# Design review: a minibinder against an Immunity protein 30 domain

The site on this Immunity protein 30 domain-containing protein from Peptostreptococcaceae mixes aromatic and aliphatic side chains with acidic loops. A binder has to cover the greasy surface while leaving the neighbouring carboxylates either water or a polar partner.

Target sequence: MGKKIKNSHLIKKGFYSKAYDLFENVGGEYSINRIIDIFPRLNTKEYYCYLMYAIYRNETPDKHMTLCEILMFMDPFIDDSYSIIHWHVKRTVKLFPEYIKIKIWAIELFGECPTSPFNNKELIDFAKSILDFDYNNQIAIKIIKKYSK

Starting design, a 92-residue minibinder: MKIDSKFKSRLSKSLKEFLKNEEHREKALEFIKNGDDDKLKEYVMKNADDVSKLFKEMKKEAKEDPDLPNAEEEGVYYVVKFLRFFLERYYK

Co-folded model of the target and the binder:
């Protein structure tokens, strides 16, 4: 793998198809660490736009989750990112109900968050789904206990 | 103060600066591994003046507008989540 800044130049120039093919050639799941490693030094909006293109090319749950992590953790931050995160999590849960990882991610981040974009019923539904897979998940148990009264 | 893009940007920058110190990285990893969020917060507040200042500003604004939710608990979640993310990304 040559200089990774050249890879990021594809995204900066808007050559999303070439950037997508490059990621596919490296192979493996999307994650925030992998996208930053392959395409370093992009800003939040540049990662977001590329990830939306990648979802368009082939919609997978890891791409949705990566997009949510970019919005959550990368500067510059977007003030209404929670509504975008809510949409992507809900779409992922609908299309890929077996992808438990995003449900765990959501309740870990938002289960006790006062400004959560998820209502109590949504968090309970995530927690129940997690408990079907991992009956002893302590965060999911805590969420059920907190909100099922 | 609500948790908005300005708060997140200031916190993120302050935590990155805090993590440049190796002793702070070691203590943060210890507290994260042990699940000691309260101790991690106390350590950060004691050893990162700009984080401490940021939380004091947030607490003062919440008292001046009682209709705003108390964001201090949410801020602690961001401290833990940002530190875990930055340690994994930049130091591992």
């Amino acid at each position: 793998m040559g200089k990774k800044i050249k890879n990021s130049h594809l995204i900066k120039k808007g050559f999303y198809s070439k950037a997508y093919d490059l990621f596919e050639n490296v192979g493996g799941e999307y994650s925030i660490n992998r996208i930053i490693d392959i395409f370093p030094r992009l800003n939040t909006k540049e990662y977001y736009c590329y990830l939306m293109y990648a979802i368009y090319r082939n919609e997978t749950p890891d791409k949705h989750m990566t997009l949510c992590e970019i919005l959550m953790f990368m500067d510059p931050f977007i003030d209404d990112s929670y509504s975008i995160i809510h949409w992507h999590v809900k779409r992922t849960v609908k299309l890929f109900p077996e992808y438990i990882k995003i449900k765990i991610w959501a309740i870990e981040l938002f289960g006790e968050c006062p400004t959560s974009p998820f209502n109590n019923k949504e968090l309970i539904d995530f927690a129940k789904s997690i408990l079907d897979f991992d009956y002893n998940n302590q965060i999911a148990i805590k969420i059920i206990k907190k909100y099922s009264k | 103060m609500k948790i908005d893009s300005k708060f997140k940007s200031r916190l993120s920058k302050s935590l990155k600066e805090f993590l440049k110190n190796e002793e702070h990285r070691e203590k943060a990893l210890e507290f994260i591994k042990n699940g000691d969020d309260d101790k991690l917060k106390e350590y950060v507040m004691k050893n990162a003046d700009d984080v401490s200042k940021l939380f004091k500003e947030m607490k003062k604004e919440a008292k001046e507008d009682p209709d705003l939710p108390n964001a201090e608990e949410e801020g602690v979640y961001y401290v833990v989540k940002f530190l875990r993310f930055f340690l994994e990304r930049y130091y591992k």

All structures and binding outcomes here come from computation, not experiment.

At the start, binder helix 1 lies against the target loop bearing D75, F77 and D79, while helix 5 runs from target P114 past target F73 to target I32. Below, target residues are marked as such, and all others belong to the binder. Each candidate is built on and compared with the current lead, initially the starting design.

1. K8A shortens a helix 1 lysine that rests against target F77. Predicted affinity is much lower, and the variant cannot be placed reliably on the target. A methyl group probably cannot cover the ring as the long lysine chain does, though there is no dependable structure to confirm this.

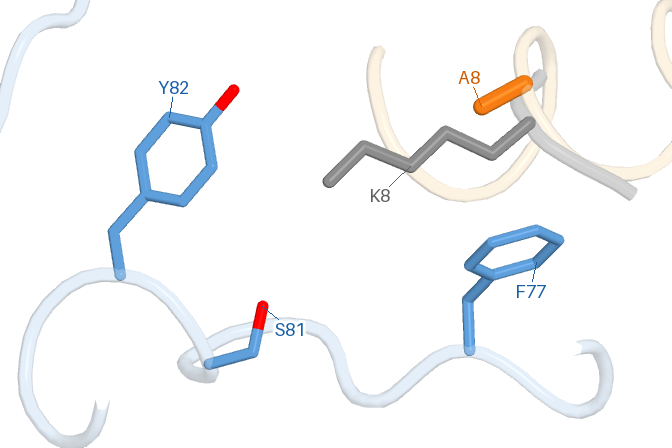
K8A overlaid on the earlier design's pose near target F77, S81 and Y82, with the old side chain gray, the new one orange and target residues blue. Only one of the repeated predictions is pictured each time, with dashes for its possible hydrogen bonds; the text follows the consensus of the predictions, so the two can differ.

2. K8W/Y77H changes the same lysine along with a helix 5 tyrosine that touches and hydrogen-bonds to target E112. The pair is expected to reduce affinity. Again no trustworthy binding arrangement emerges, and the effects of the two mutations cannot be separated.

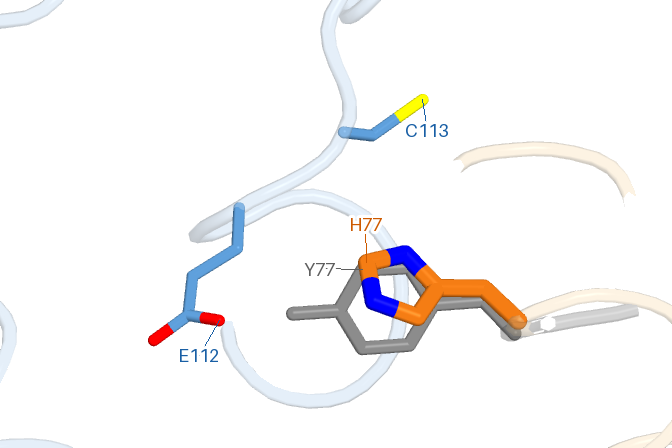
Y77H overlaid on the earlier design's pose, beside target E112 and C113.

3. Y77W replaces that tyrosine, the partner of target E112, with tryptophan. Predicted affinity is higher, and this becomes the current lead. W77 nestles among target M72, Y82, L109, F110, C113 and P114 and hydrogen-bonds to the target L109 backbone. The larger indole probably suits this mostly nonpolar patch. Elsewhere, K2 gains a salt bridge to target D80, while Y78 loses its hydrogen bond to target Y82 and F82 leaves target F73 and F77.

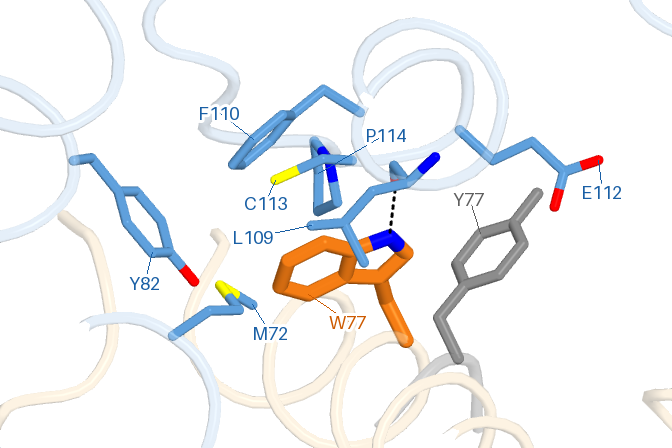
Y77W with target M72, Y82, L109, F110, E112, C113 and P114.

4. S5V/K8I puts branched hydrocarbons into helix 1. In the current lead, S5 lies along target F77, I78 and D79, hydrogen-bonding to the aspartate, while K8 touches target F77 and hydrogen-bonds to target Y82. The combination is predicted to weaken binding. Both new residues still meet target F77, but those hydrogen bonds vanish, as does the K2 salt bridge. Lost polar pairing is a plausible cause, without singling out either mutation.

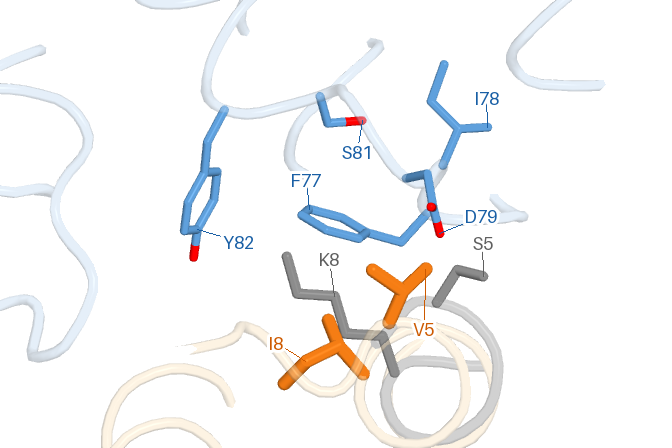
S5V/K8I with target F77, I78, D79, S81 and Y82.

5. Y90T exchanges a helix 5 tyrosine that hydrogen-bonds to target N33. Predicted affinity is essentially unchanged, and the mutation is not kept. T90 makes no lasting contact with the target, suggesting that the bond contributes little.

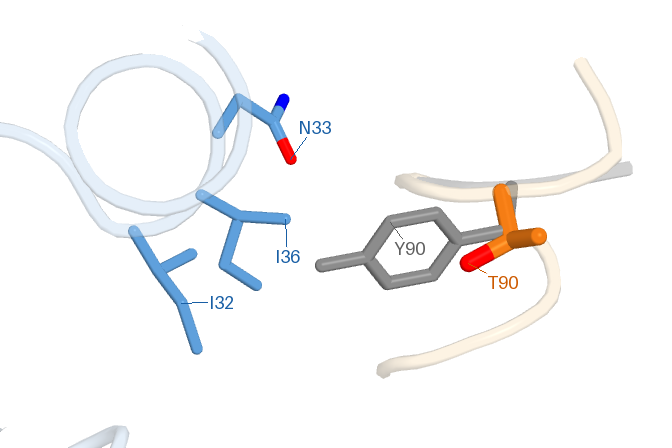
Y90T near target I32, N33 and I36.

6. E73D trims a methylene from a helix 5 glutamate lying against target P114. No appreciable change in affinity is expected, so the current lead stands. D73 only grazes the proline, which implies that this contact is peripheral.

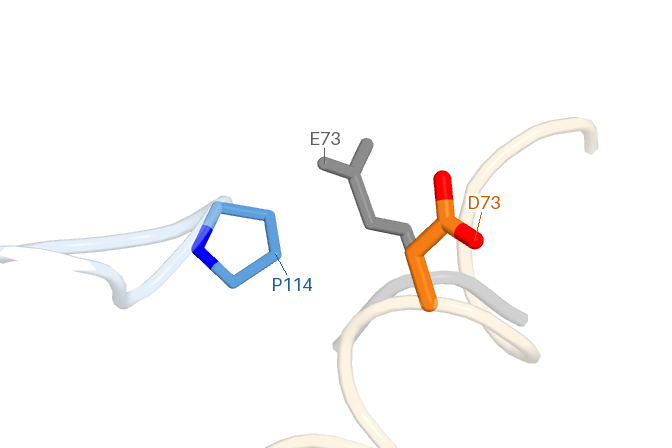
E73D beside target P114.

7. N70Y places a ring at a loop position that just brushes target P114 and T115. Predicted affinity stays about level, and N70 is retained. The tyrosine scarcely reaches target P114 and apparently buries little new surface. The K2 salt bridge disappears too, so it seems dispensable.

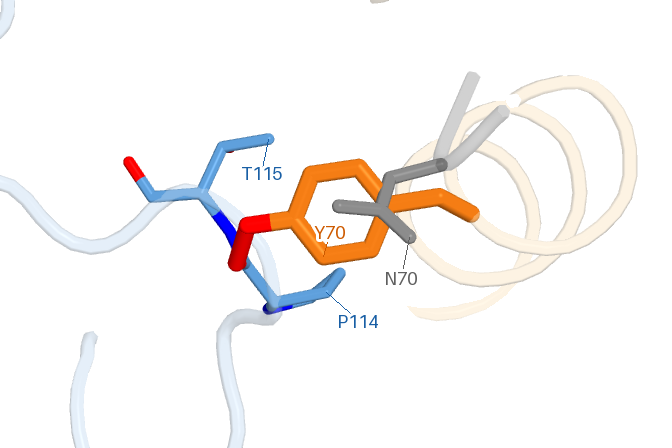
N70Y near target P114 and T115.

8. S5H enlarges the serine that hydrogen-bonds to target D79 and touches target F77 and I78. This is expected to reduce affinity. Histidine still contacts target F77 and D79 but forms no hydrogen bond there, and K8 loses its bond to target Y82. Together with the valine in candidate 4, this suggests that the loop favors a small polar group at close range.

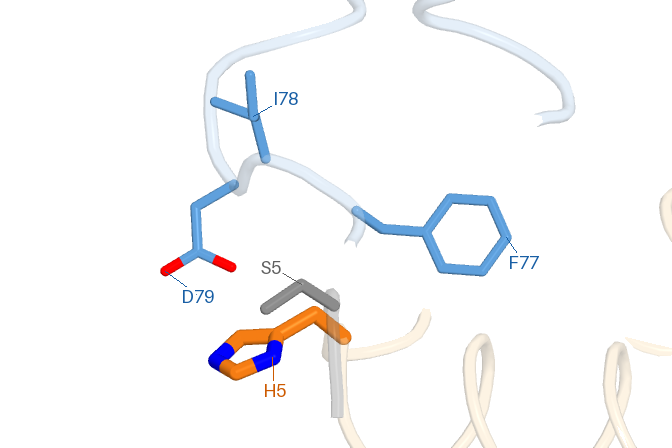
S5H with target F77, I78 and D79.

9. K81P/R89I removes two positive charges from helix 5. K81 touches target L109 and hydrogen-bonds to the target E108 backbone, while R89 forms a salt bridge with target E69. The pair is predicted to strengthen binding and joins Y77W in the current lead. P81 sits against target F73 and L109, I89 meets target I32, and Y78 and F82 recover the contacts lost in candidate 3. Better nonpolar coverage may outweigh the polar losses, but neither mutation can be credited alone. Proline usually strains a helix, so it is no general recipe.

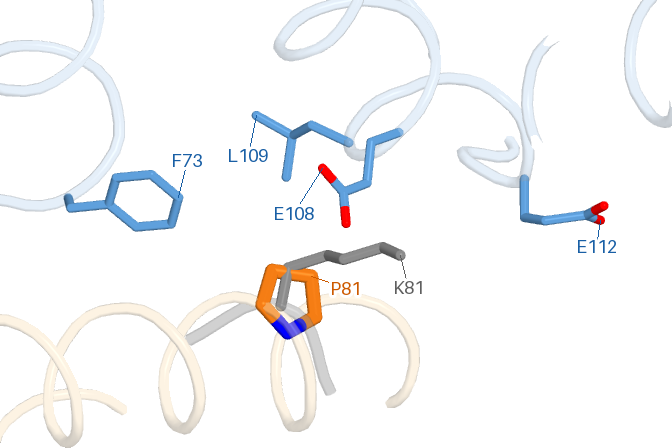
K81P with target F73, E108, L109 and E112.

10. F82E substitutes an acid for the helix 5 ring that contacts target F73 and F77. Predicted affinity is about the same, and the current lead keeps F82. Glutamate hardly reaches either ring, but Y78 now touches target F73 and hydrogen-bonds to the target M72 backbone, and E74 bonds to target Y82. These adjustments may compensate.

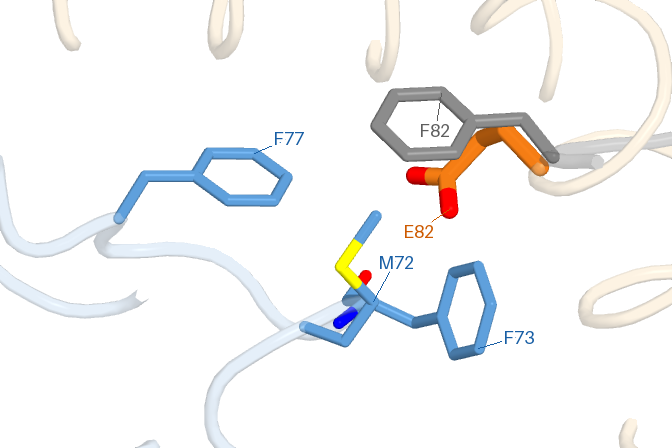
F82E with target M72, F73 and F77.

11. K8Y sets an aromatic residue where lysine lies against target F77. It is predicted to weaken binding greatly, and the complex has no reliable modelled geometry. Contacts therefore cannot explain the result, but a neighbouring target ring is evidently not reason enough to add another.

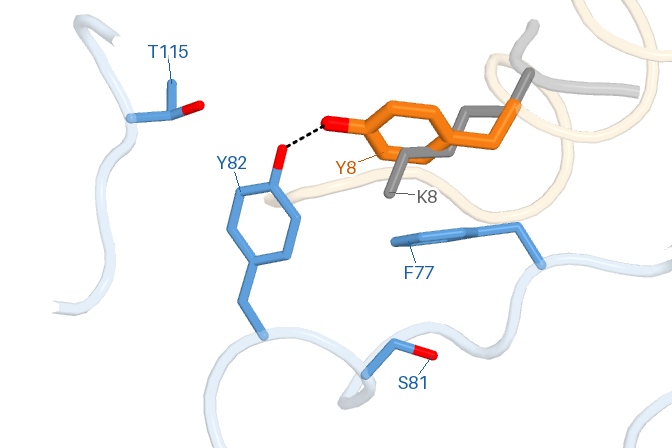
K8Y overlaid on the earlier design's pose, near target F77, S81, Y82 and T115.

12. F82W expands the ring that meets target F73 and F77. Predicted affinity is far lower. Tryptophan keeps both partners, yet P81 parts from target L109, I89 leaves target I32, and E74 loses its hydrogen bond to target T115. Since glutamate is tolerated here, the likely problem is excess bulk disturbing the seating of helix 5.

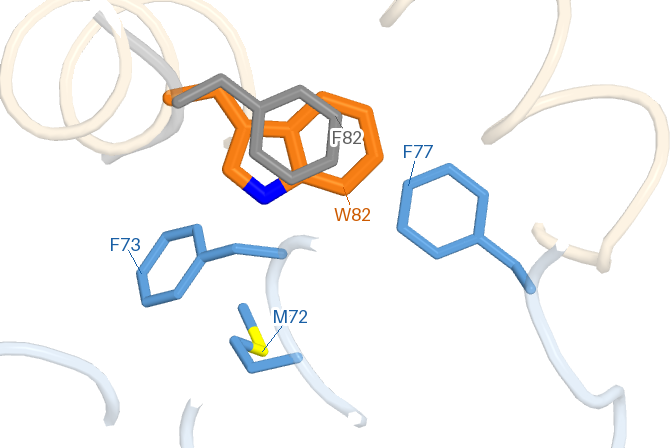
F82W with target M72, F73 and F77.

13. W77Y restores the original tyrosine where the indole contacts target M72, L109, F110, C113 and P114. The reversal is expected to reduce affinity sharply. Tyrosine hydrogen-bonds to the backbone of target E108 and L109 but misses target M72, F110 and P114. As in candidate 3, broad nonpolar contact appears to be worth more here than polar bonding.

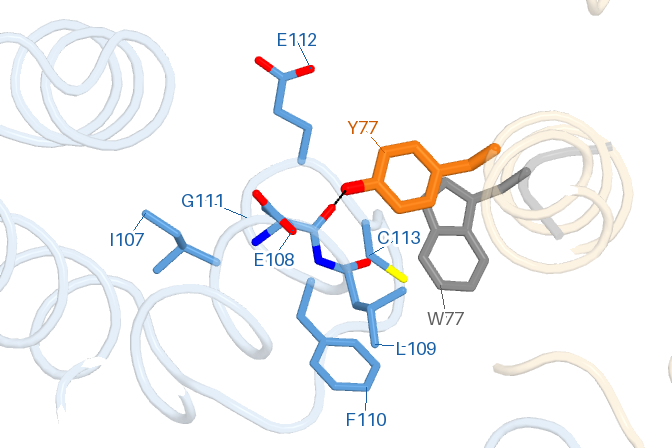
W77Y with the target segment from I107 to C113.

14. F85T changes a helix 5 phenylalanine that spans target I32 and F73. Predicted affinity is much lower. Threonine retains target F73 but loses target I32, probably because it is too short to bridge them. A new contact between I89 and target I36 does not make up the difference.

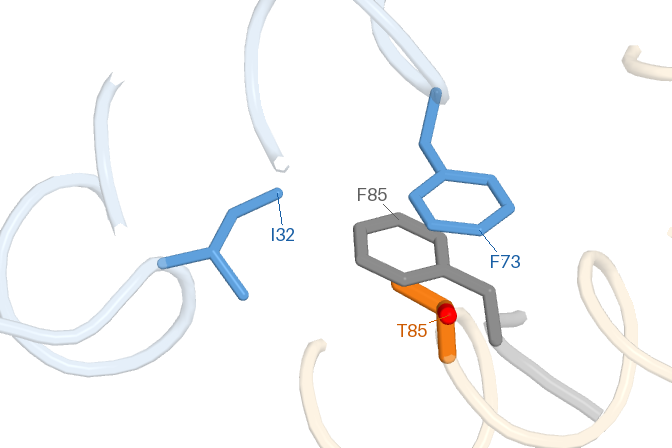
F85T with target I32 and F73.

15. E88L replaces a helix 5 glutamate that only skims target N33. The mutation is predicted to weaken binding. Leucine is just as marginal a partner, and I89 gains target I36, so the contacts do not account for the decline.

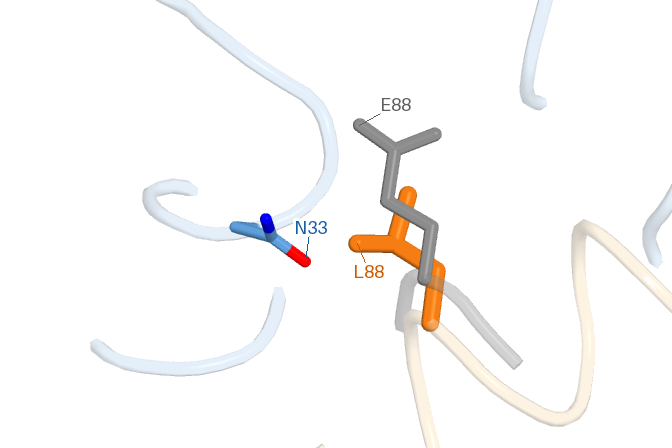
E88L beside target N33.

16. K8I, now on its own, alters the lysine resting on target F77. A large reduction in affinity is expected. Isoleucine still touches the ring, but S12 no longer does, S5 loses its backbone hydrogen bond to target D79, and S9 trades its bond to target D75 for one to the target F77 backbone. The branched side chain may shift helix 1 unfavorably, despite a new salt bridge from K16 to target D75.

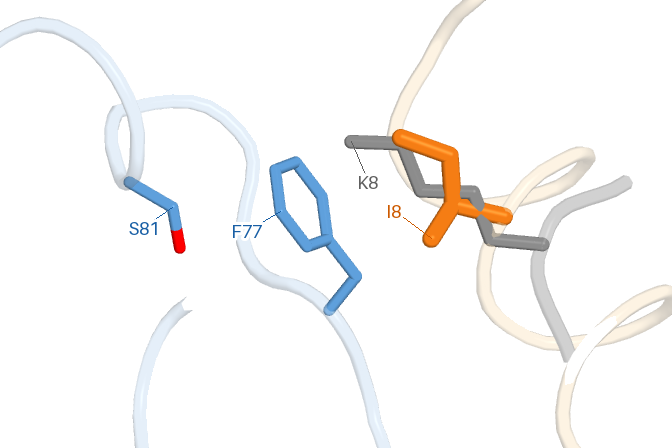
K8I with target F77 and S81.

17. S9N lengthens a helix 1 residue that hydrogen-bonds to target D75. It is expected to enhance affinity and enters the current lead. N9 lies against target F77 and hydrogen-bonds to its backbone, while S12 takes over the bond to target D75. This fuller engagement of the loop seems to outweigh both the loss of the bond from E74 to target T115 and the approach of D4 to the like-charged target D79.

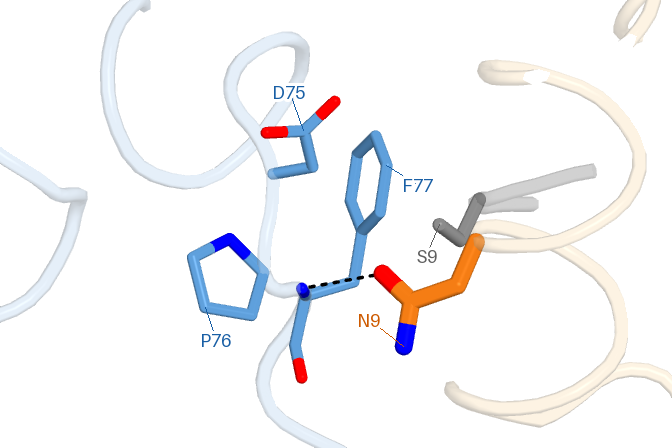
S9N with target D75, P76 and F77.

The best design overall is candidate 17, which carries S9N/Y77W/K81P/R89I. Its predicted affinity is much higher than that of the starting design, and its interface is modelled with confidence.

Final sequence: MKIDSKFKNRLSKSLKEFLKNEEHREKALEFIKNGDDDKLKEYVMKNADDVSKLFKEMKKEAKEDPDLPNAEEEGVWYVVPFLRFFLEIYYK

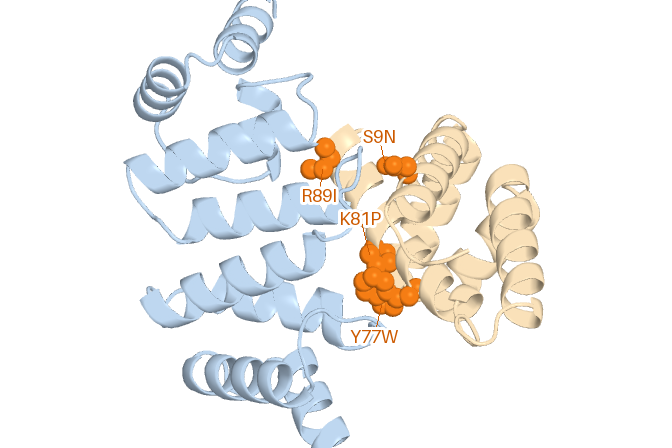
The whole final complex, with the target pale blue, the binder pale orange and the side chains that differ from the start as orange spheres.

Along helix 5, the predictions favor nonpolar side chains sized to the surface: tryptophan at 77 for the patch around target M72, F110 and P114, and phenylalanine at 85 across target I32 and F73. P81 and I89 are supported as a pair. Position 82 accepts phenylalanine or glutamate, and the mutations tried at 70, 73 and 90 make little difference.

Along helix 1, they favor polar residues that both contact target F77 and, at most positions, hydrogen-bond to its loop: serine at 5, asparagine at 9 and a long, flexible lysine at 8, where every replacement tried fares worse. To preserve predicted affinity, avoid alanine, isoleucine or aromatics at 8, extra bulk at 5 or 82, smaller side chains at 77 or 85, and leucine at 88.